Substitutions in a nanobody against phosphoribosylglycinamide formyltransferase 1

The target is phosphoribosylglycinamide formyltransferase 1 from Phycisphaerae.

Target sequence: MTTLAVLFSGGGRTVLNLLNKIEDGELNAKIVLAIASKKSISGIDVLADRGLDVAIARQDVDTQEDADNKISAWLNEAKPDLILLCGYLSLLPIEPWMQGKVLNIHPALLPDFGGKGMYGMRVHEAVIAHQKATSGCTVHIVDEEYDHGPTIVQETCEVSSEETPQSLADKVFALECVAYPNAIRMVMQN

Starting nanobody, numbered sequentially along its chain: QVQLVESGGGLVRPGGSLRLSCAASGSTIILYTMGWYRQAPGKQRELVARIDFNDDTDYADSVKGRFTISRDNAKNAVYLQMNSLKPEDTAVYYCNANSIINKDEEYWGQGTQVTVSS

Predicted starting complex, target first:
């Protein structure tokens, strides 16, 4: 059974989707470690209510360096098969043993609309502002740069003439709920 | 496999202080919830203090304000500072480790005797 660590900075809905797929038998994996980027994020209680013990990287007195060191120590002890970024907003330092094991999902068709600062609703607003006909999401292997690394899966949708940022966000999230489990299955099979 | 060894117990007069230490080996404790339990003769083992991997603490009502649990991940150790000791604190004190990765994985030390007597 594939062991997963998940890192998140927000409400945890990407992690919840993975938990639902695991519990439904659609994903043959186990989340052994859940790491919240900081103390105050809303996903901590949501995931704890689902039975996950959530490690908190940045406490009140910590620097980002303190948080990165904790995350590294936790990941080194757990040695999960895969490390999944689930709305994690900081760069994860990549150690040699992690090469090829860190996945991220981004709510755009990379390489377009990626990079530092391009996250959440900002992505969908940018897609609409640039009058794109298509959008979607990308699951990729993480390297040292934001939203770089080899693509594993892309899922696409149409952007209608009536699309709002919110309606696009909803469409893309539905694609993400299929794309991330698919990408995980593809990596596990190899 | 984690091995836990307690130390620091002994005989102390009421109102005194002791500091218990729990040295862990075999694996790091950074992904464990660590705790101190105690058992007096003829009684069930009871939780005294707990510290999780986020350093959040929880205490039995009978020791709040008098006992302090802490952990030092670099030394792979957990401590219990016991102040204002009372005769009713007399017990064998046990260190406990519970893995958050594998929740069936629980370890106990052999215990250290604390006796509070005039």
């Amino acid at each position: 059974m594939t062991t997963l660590a998940v890192l998140f900075s927000g409400g945890g809905r990407t992690v919840l989707n993975l938990l639902n797929k695991i519990e439904d038998g659609e994903l043959n994996a186990k989340i052994v470690l859940a790491i919240a980027s900081k103390k105050s994020i809303s996903g901590i209680d949501v995931l704890a209510d689902r039975g996950l013990d959530v490690a908190i990287a940045r406490q009140d007195v910590d620097t980002q360096e303190d948080a990165d060191n904790k995350i590294s120590a936790w990941l080194n002890e757990a040695k999960p098969d895969l490390i999944l970024l689930c709305g994690y907003l900081s760069l994860l330092p990549i150690e040699p043993w992690m090469q090829g094991k860190v996945l991220n999902i981004h709510p755009a068709l990379l390489p377009d609309f990626g990079g530092k600062g391009m996250y959440g609703m900002r992505v969908h607003e940018a897609v609409i502002a640039h009058q794109k006909a298509t959008s979607g999401c990308t699951v990729h292997i993480v390297d040292e740069e934001y939203d770089h690394g080899p693509t594993i899966v892309q899922e696409t949708c149409e952007v209608s003439s009536e699309e709002t940022p919110q309606s696009l966000a909803d469409k893309v999230f539905a694609l993400e709920c299929v794309a991330y489990p698919n990408a995980i299955r593809m990596v596990m099979q190899n | 496999q984690v091995q836990l060894v307690e130390s620091g117990g002994g005989l102390v007069r009421p109102g005194g202080s002791l500091r218990l230490s729990c040295a862990a080996s075999g694996s790091t404790i950074i992904l464990y919830t660590m705790g101190w339990y105690r058992q007096a003769p003829g009684k069930q083992r009871e939780l005294v203090a707990r510290i999780d991997f986020n350093d959040d603490t929880d205490y039995a009502d009978s020791v709040k304000g008098r006992f302090t649990i802490s952990r030092d991940n670099a030394k792979n150790a957990v401590y219990l500072q016991m102040n204002s000791l009372k005769p009713e604190d007399t017990a064998v004190y046990y260190c406990n480790a519970n893995s958050i990765i594998n929740k069936d994985e629980e370890y106990w030390g052999q215990g250290t005797q604390v006796t509070v007597s005039s």

All structures and effects described here come from computation rather than experiment.

The first mutant carries N54M in CDR2. The binder's N54 lies against the target's loop residues A55 and I56, hydrogen bonds to the target backbone at V54 and I56, and reaches the target's Q59 with its own backbone. Versus the starting design, N54M is predicted to bind worse. No reliable placement emerges, probably because methionine lacks the amide that pairs with the loop's backbone.

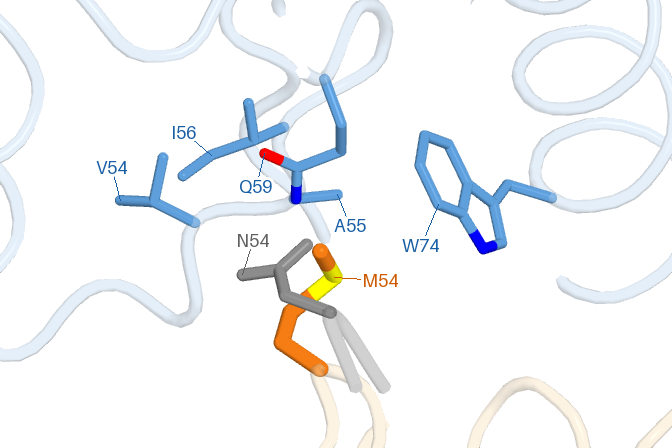
N54M near the target's V54, A55, I56 and Q59, with the old side chain gray, the new one orange and target residues blue. These views use one predicted model apiece and draw its polar contacts as dashes; the description keeps to bonds found in a majority of the models.

The next mutant combines T28K in CDR1 with F53I and D56N in CDR2. The binder's T28 hydrogen bonds to E77 on a target helix, F53 covers the target's D53, V54 and A55, and the binder's D56 has no lasting contact. Under these substitutions, predicted binding is far better, and all three are kept. K28 rests against E77 and bonds to it through the backbone, I53 touches just A55, and N56 stays free, while the binder's S27 loses its hydrogen bond to E77. A more positive binder may suit this acidic patch, but no single substitution can be credited.

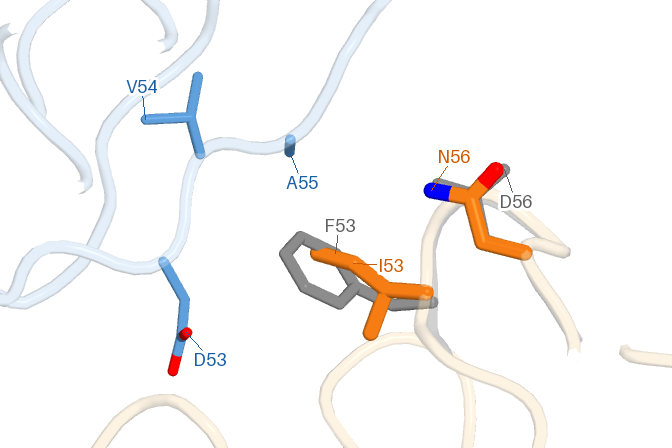
F53I and D56N with the target's D53, V54 and A55.

In CDR3, I101Y replaces an isoleucine that touches the target's V32 and A78. Swapped into the best design so far, it impairs predicted binding. The tyrosine meets the target's V32, L33 and L52 and hydrogen bonds to the backbone of A34 and D53. However, it leaves A78, and the binder's K103 loses a hydrogen bond to the backbone of the target's G51. These losses may outweigh the gains.

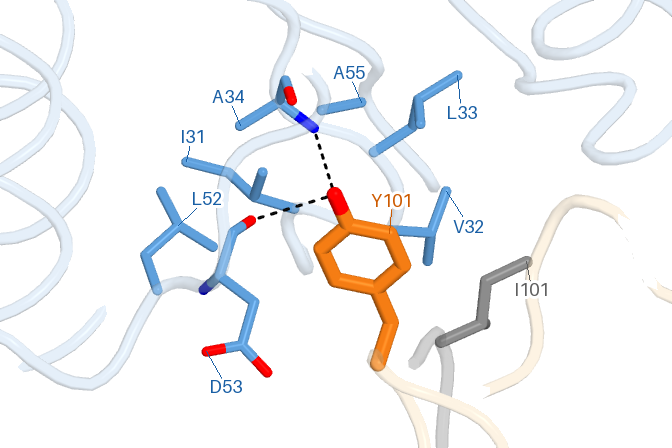
I101Y among the target's V32, L33, A34, L52 and D53.

I30L and L31Y in CDR1 come together with I100L in CDR3. On the target helix, the binder's I30 contacts A73, W74 and E77, and L31 contacts W74, E77 and A78. I100 lies against the target's D53. The model says this trio greatly weakens the interface, and it cannot dock the mutant with confidence. All three positions remain largely hydrophobic, so shape may be the problem.

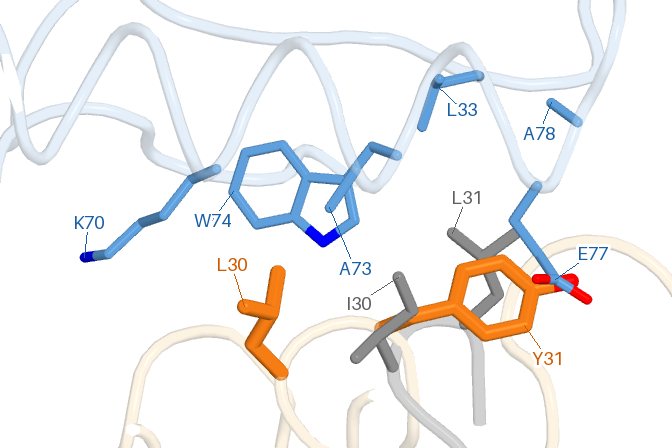
L31Y and I30L beside the target's A73, W74, E77 and A78.

N54L puts leucine in place of the asparagine bonded to the target's loop backbone. Versus the best design so far, it is expected to bind far worse, and its placement is uncertain. Leucine is close to asparagine in size and shape, which suggests that the missing polar group matters.

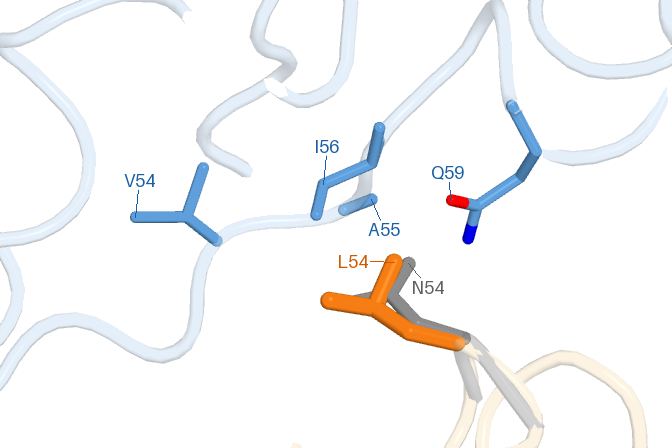
N54L laid onto the earlier design's pose, with the target's V54, A55, I56 and Q59.

I53F and N54S restore the binder's original phenylalanine, where isoleucine touches the target's A55, and shorten the loop-bonding asparagine beside it. Under this pair, computed binding is far worse, with no dependable binding mode. Serine may be too short to make asparagine's bonds, though its effect cannot be separated from that of I53F.

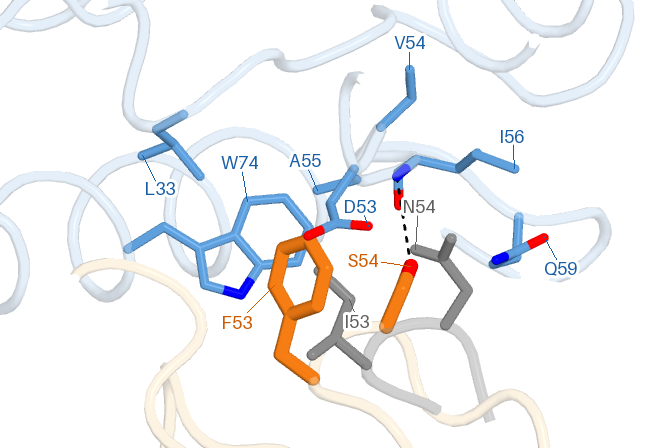
N54S and I53F near the target's D53, V54, A55 and I56.

D52N changes a CDR2 aspartate that has no stable contact with the target. Swapped into the best design so far, it boosts predicted binding and is carried forward. N52 makes no stable contact either, so contacts do not explain the gain. Removing a negative charge may ease longer-range repulsion from acidic target residues such as D53.

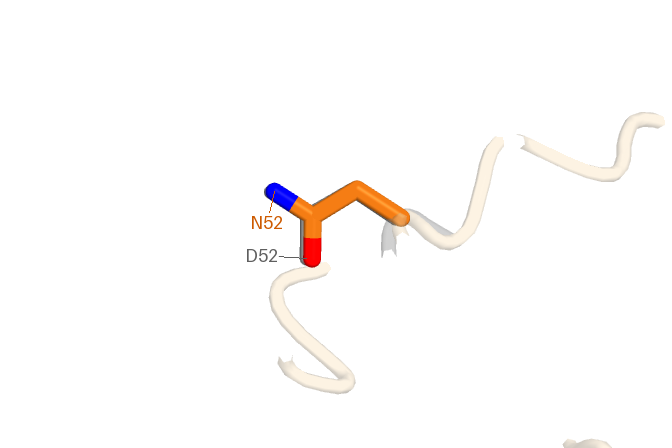
D52N, with no target residue close enough to be drawn.

Another mutant combines S27D, K28Q and N54D. The binder's S27 only grazes the target's E77, K28 leans on and bonds to that glutamate, and N54 holds the target loop. The model says these substitutions weaken the interface. D27 brings a like charge close to E77, and Q28 keeps the contact but not the backbone bond. The binder's D54 gains the target's W74 and still bonds to I56 and Q59, but no longer to V54. Both repulsion and lost bonds could contribute.

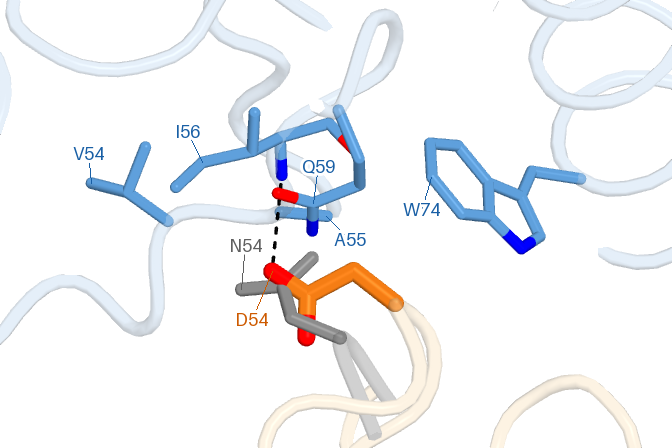
N54D with the target's V54, A55, I56, Q59 and W74.

I101Y is now tried with D52N present, again replacing the isoleucine that touches the target's V32 and A78. Versus the best design so far, it is predicted to bind far worse. Y101 touches V32 and bonds through its backbone to the target's K30, but lacks its earlier hydrogen bonds to A34 and D53. The ring apparently fails to settle in this setting.

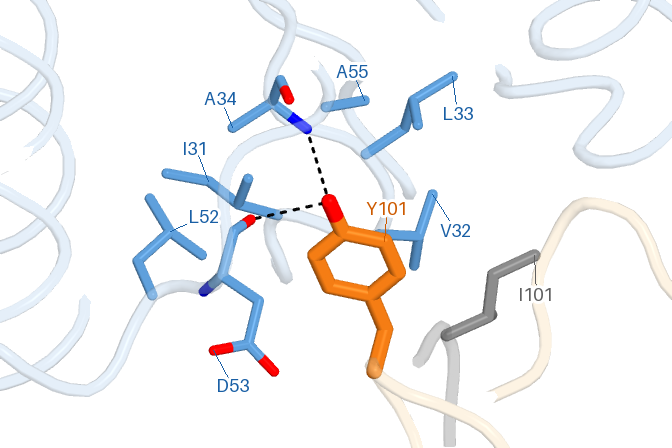
I101Y in the design carrying D52N, near the target's V32, L33, A34 and D53.

K28E, I30R and L31M alter the three CDR1 residues that lie along the target helix from A73 to A78. Under these substitutions, modelled binding is far worse. E28 stays against the target's E77 without the backbone bond, R30 loses E77, and M31 loses A78. A looser fit and two neighboring glutamates are plausible causes.

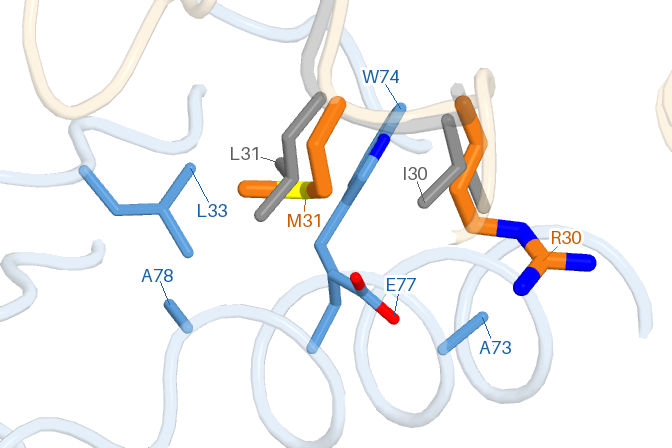
L31M and I30R beside the target's A73, W74, E77 and A78.

N54V exchanges the asparagine that grips the target loop for a short, branched hydrophobic residue. Swapped into the best design so far, it severely impairs predicted binding. The nanobody adopts a different pose, with its V54 against the target's M188. Without the amide's hydrogen bonds, the original site seems unable to hold it.

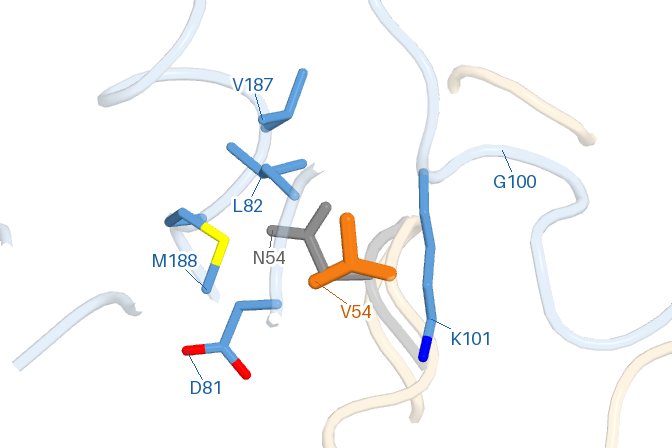
N54V, with the old binder laid onto the mutant's pose, near the target's V187 and M188.

S27K, K28Y and N54W change the two binder residues next to the target's E77, along with the loop-bonding asparagine. The model says they greatly weaken the interface, and it finds no convincing arrangement. Losing N54 could be enough, judging by the single substitutions there, but the CDR1 changes may also contribute.

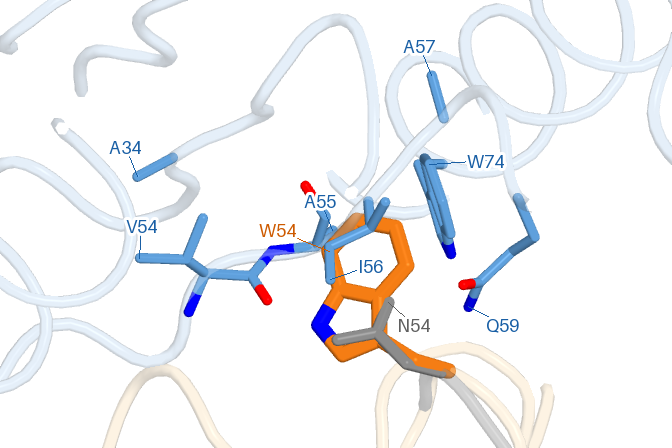
N54W laid onto the earlier design's pose, near the target's V54, A55, I56 and Q59.

L31W enlarges the binder leucine that sits against the target's W74, E77 and A78. Versus the best design so far, it is expected to bind far worse, and it cannot be placed reliably. The indole is probably too bulky for this spot, as the tyrosine in L31Y may have been.

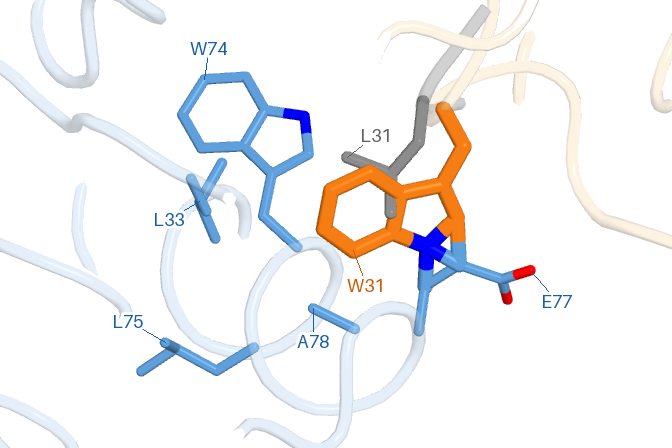
L31W with the target's L33, W74, E77 and A78.

N54G removes the side chain that bonds to the target backbone at V54 and I56. Under N54G, predicted binding is far worse. Glycine keeps only the backbone bond to the target's Q59. The binder's T33 and N52 now hydrogen bond to the target's D53, while K103 loses its salt bridge to it, and K28 trades its backbone bond to E77 for a salt bridge. Glycine adds no bulk, so the asparagine's own interactions seem to be what is missed.

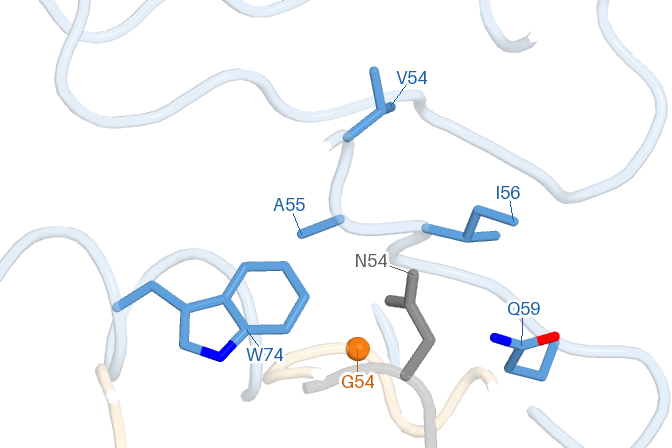
N54G with the target's V54, A55, I56 and Q59.

I30F puts a ring where the binder's isoleucine meets the target's A73, W74 and E77. Swapped into the best design so far, it sharply impairs computed binding. F30 touches the same three residues, but the binder's K103 loses its bond to the target's G51. The contacts hardly explain so large a drop, though the ring may shift the nanobody's seating.

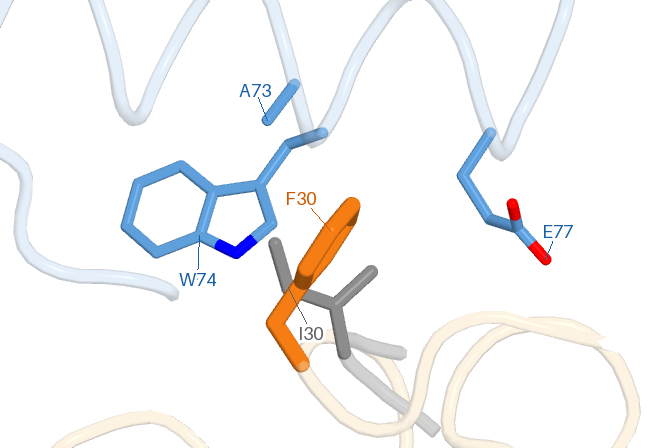
I30F beside the target's A73, W74 and E77.

I100V and I101Y are paired in CDR3, where I100 touches the target's D53 and I101 touches V32 and A78. The model says the pair strengthens the interface, and both are kept. V100 still meets D53. Y101 nestles among the target's V32, L33, L52 and D53 and hydrogen bonds to the backbone of A34 and D53, while the binder's I53 gains the target's W74. I101Y alone fares far worse in this same background, so the smaller valine may give the ring room to settle. I100V is not tested alone.

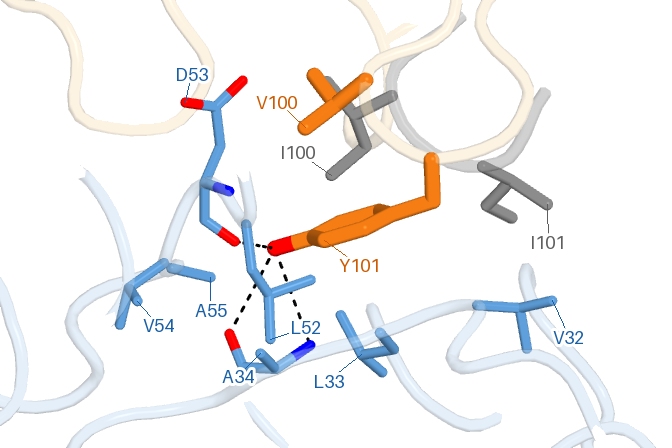
I101Y and I100V among the target's V32, L33, A34, L52 and D53.

K28I, Y101T and N102G replace the binder's lysine at the target's E77, the tyrosine bonded to A34 and D53, and a CDR3 asparagine that hydrogen bonds to the target's K30. Versus the best design so far, this mutant is predicted to bind far worse. I28 only brushes E77, T101 scarcely reaches K30 and V32, and G102 bonds to K30 through its backbone. The binder's I53 also loses W74. The cost probably reflects thinner contact in several places.

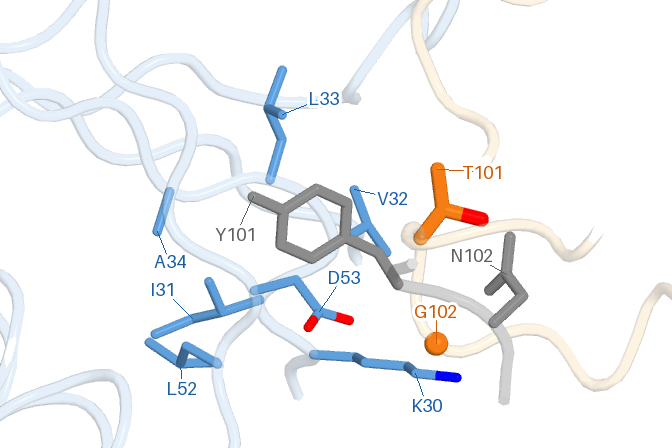
Y101T and N102G near the target's K30, V32, L33, A34 and D53.

The best design overall carries T28K, D52N, F53I, D56N, I100V and I101Y. Its interface is modelled with confidence, and it is predicted to bind far better than the starting nanobody.

Final sequence: QVQLVESGGGLVRPGGSLRLSCAASGSKIILYTMGWYRQAPGKQRELVARININDNTDYADSVKGRFTISRDNAKNAVYLQMNSLKPEDTAVYYCNANSVYNKDEEYWGQGTQVTVSS

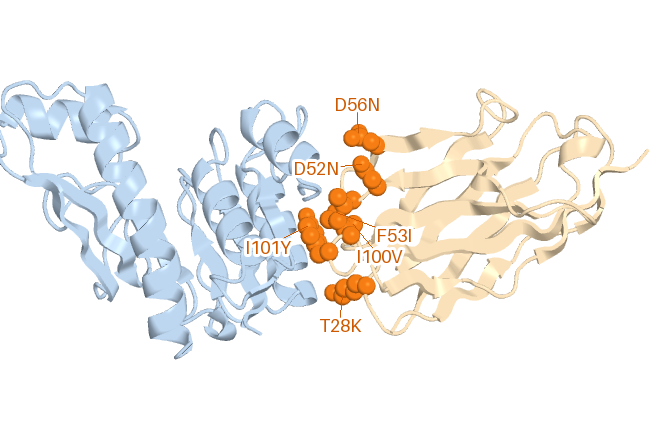
The whole final complex, with the target pale blue, the binder pale orange and side chains that differ from the start as orange spheres.

For this target, the predictions favor three anchors. In CDR2, the binder's N54 supplies an amide for the target's loop backbone, and every mutant that replaces it fares worse. In CDR1, the medium-sized aliphatic I30 and L31 fit the target helix around W74, with K28 beside E77. In CDR3, Y101 bonds to the target backbone at A34 and D53, but is favored only alongside the smaller V100. Supporting these, the binder's I53 touches the target's A55 and W74, N102 bonds to K30, and K103 forms a salt bridge with D53.

The predictions also favor neutral asparagine over aspartate at binder position 52. They argue against replacing N54, against aromatic rings at binder positions 30 and 31 and, less firmly, against acidic side chains near the target's E77.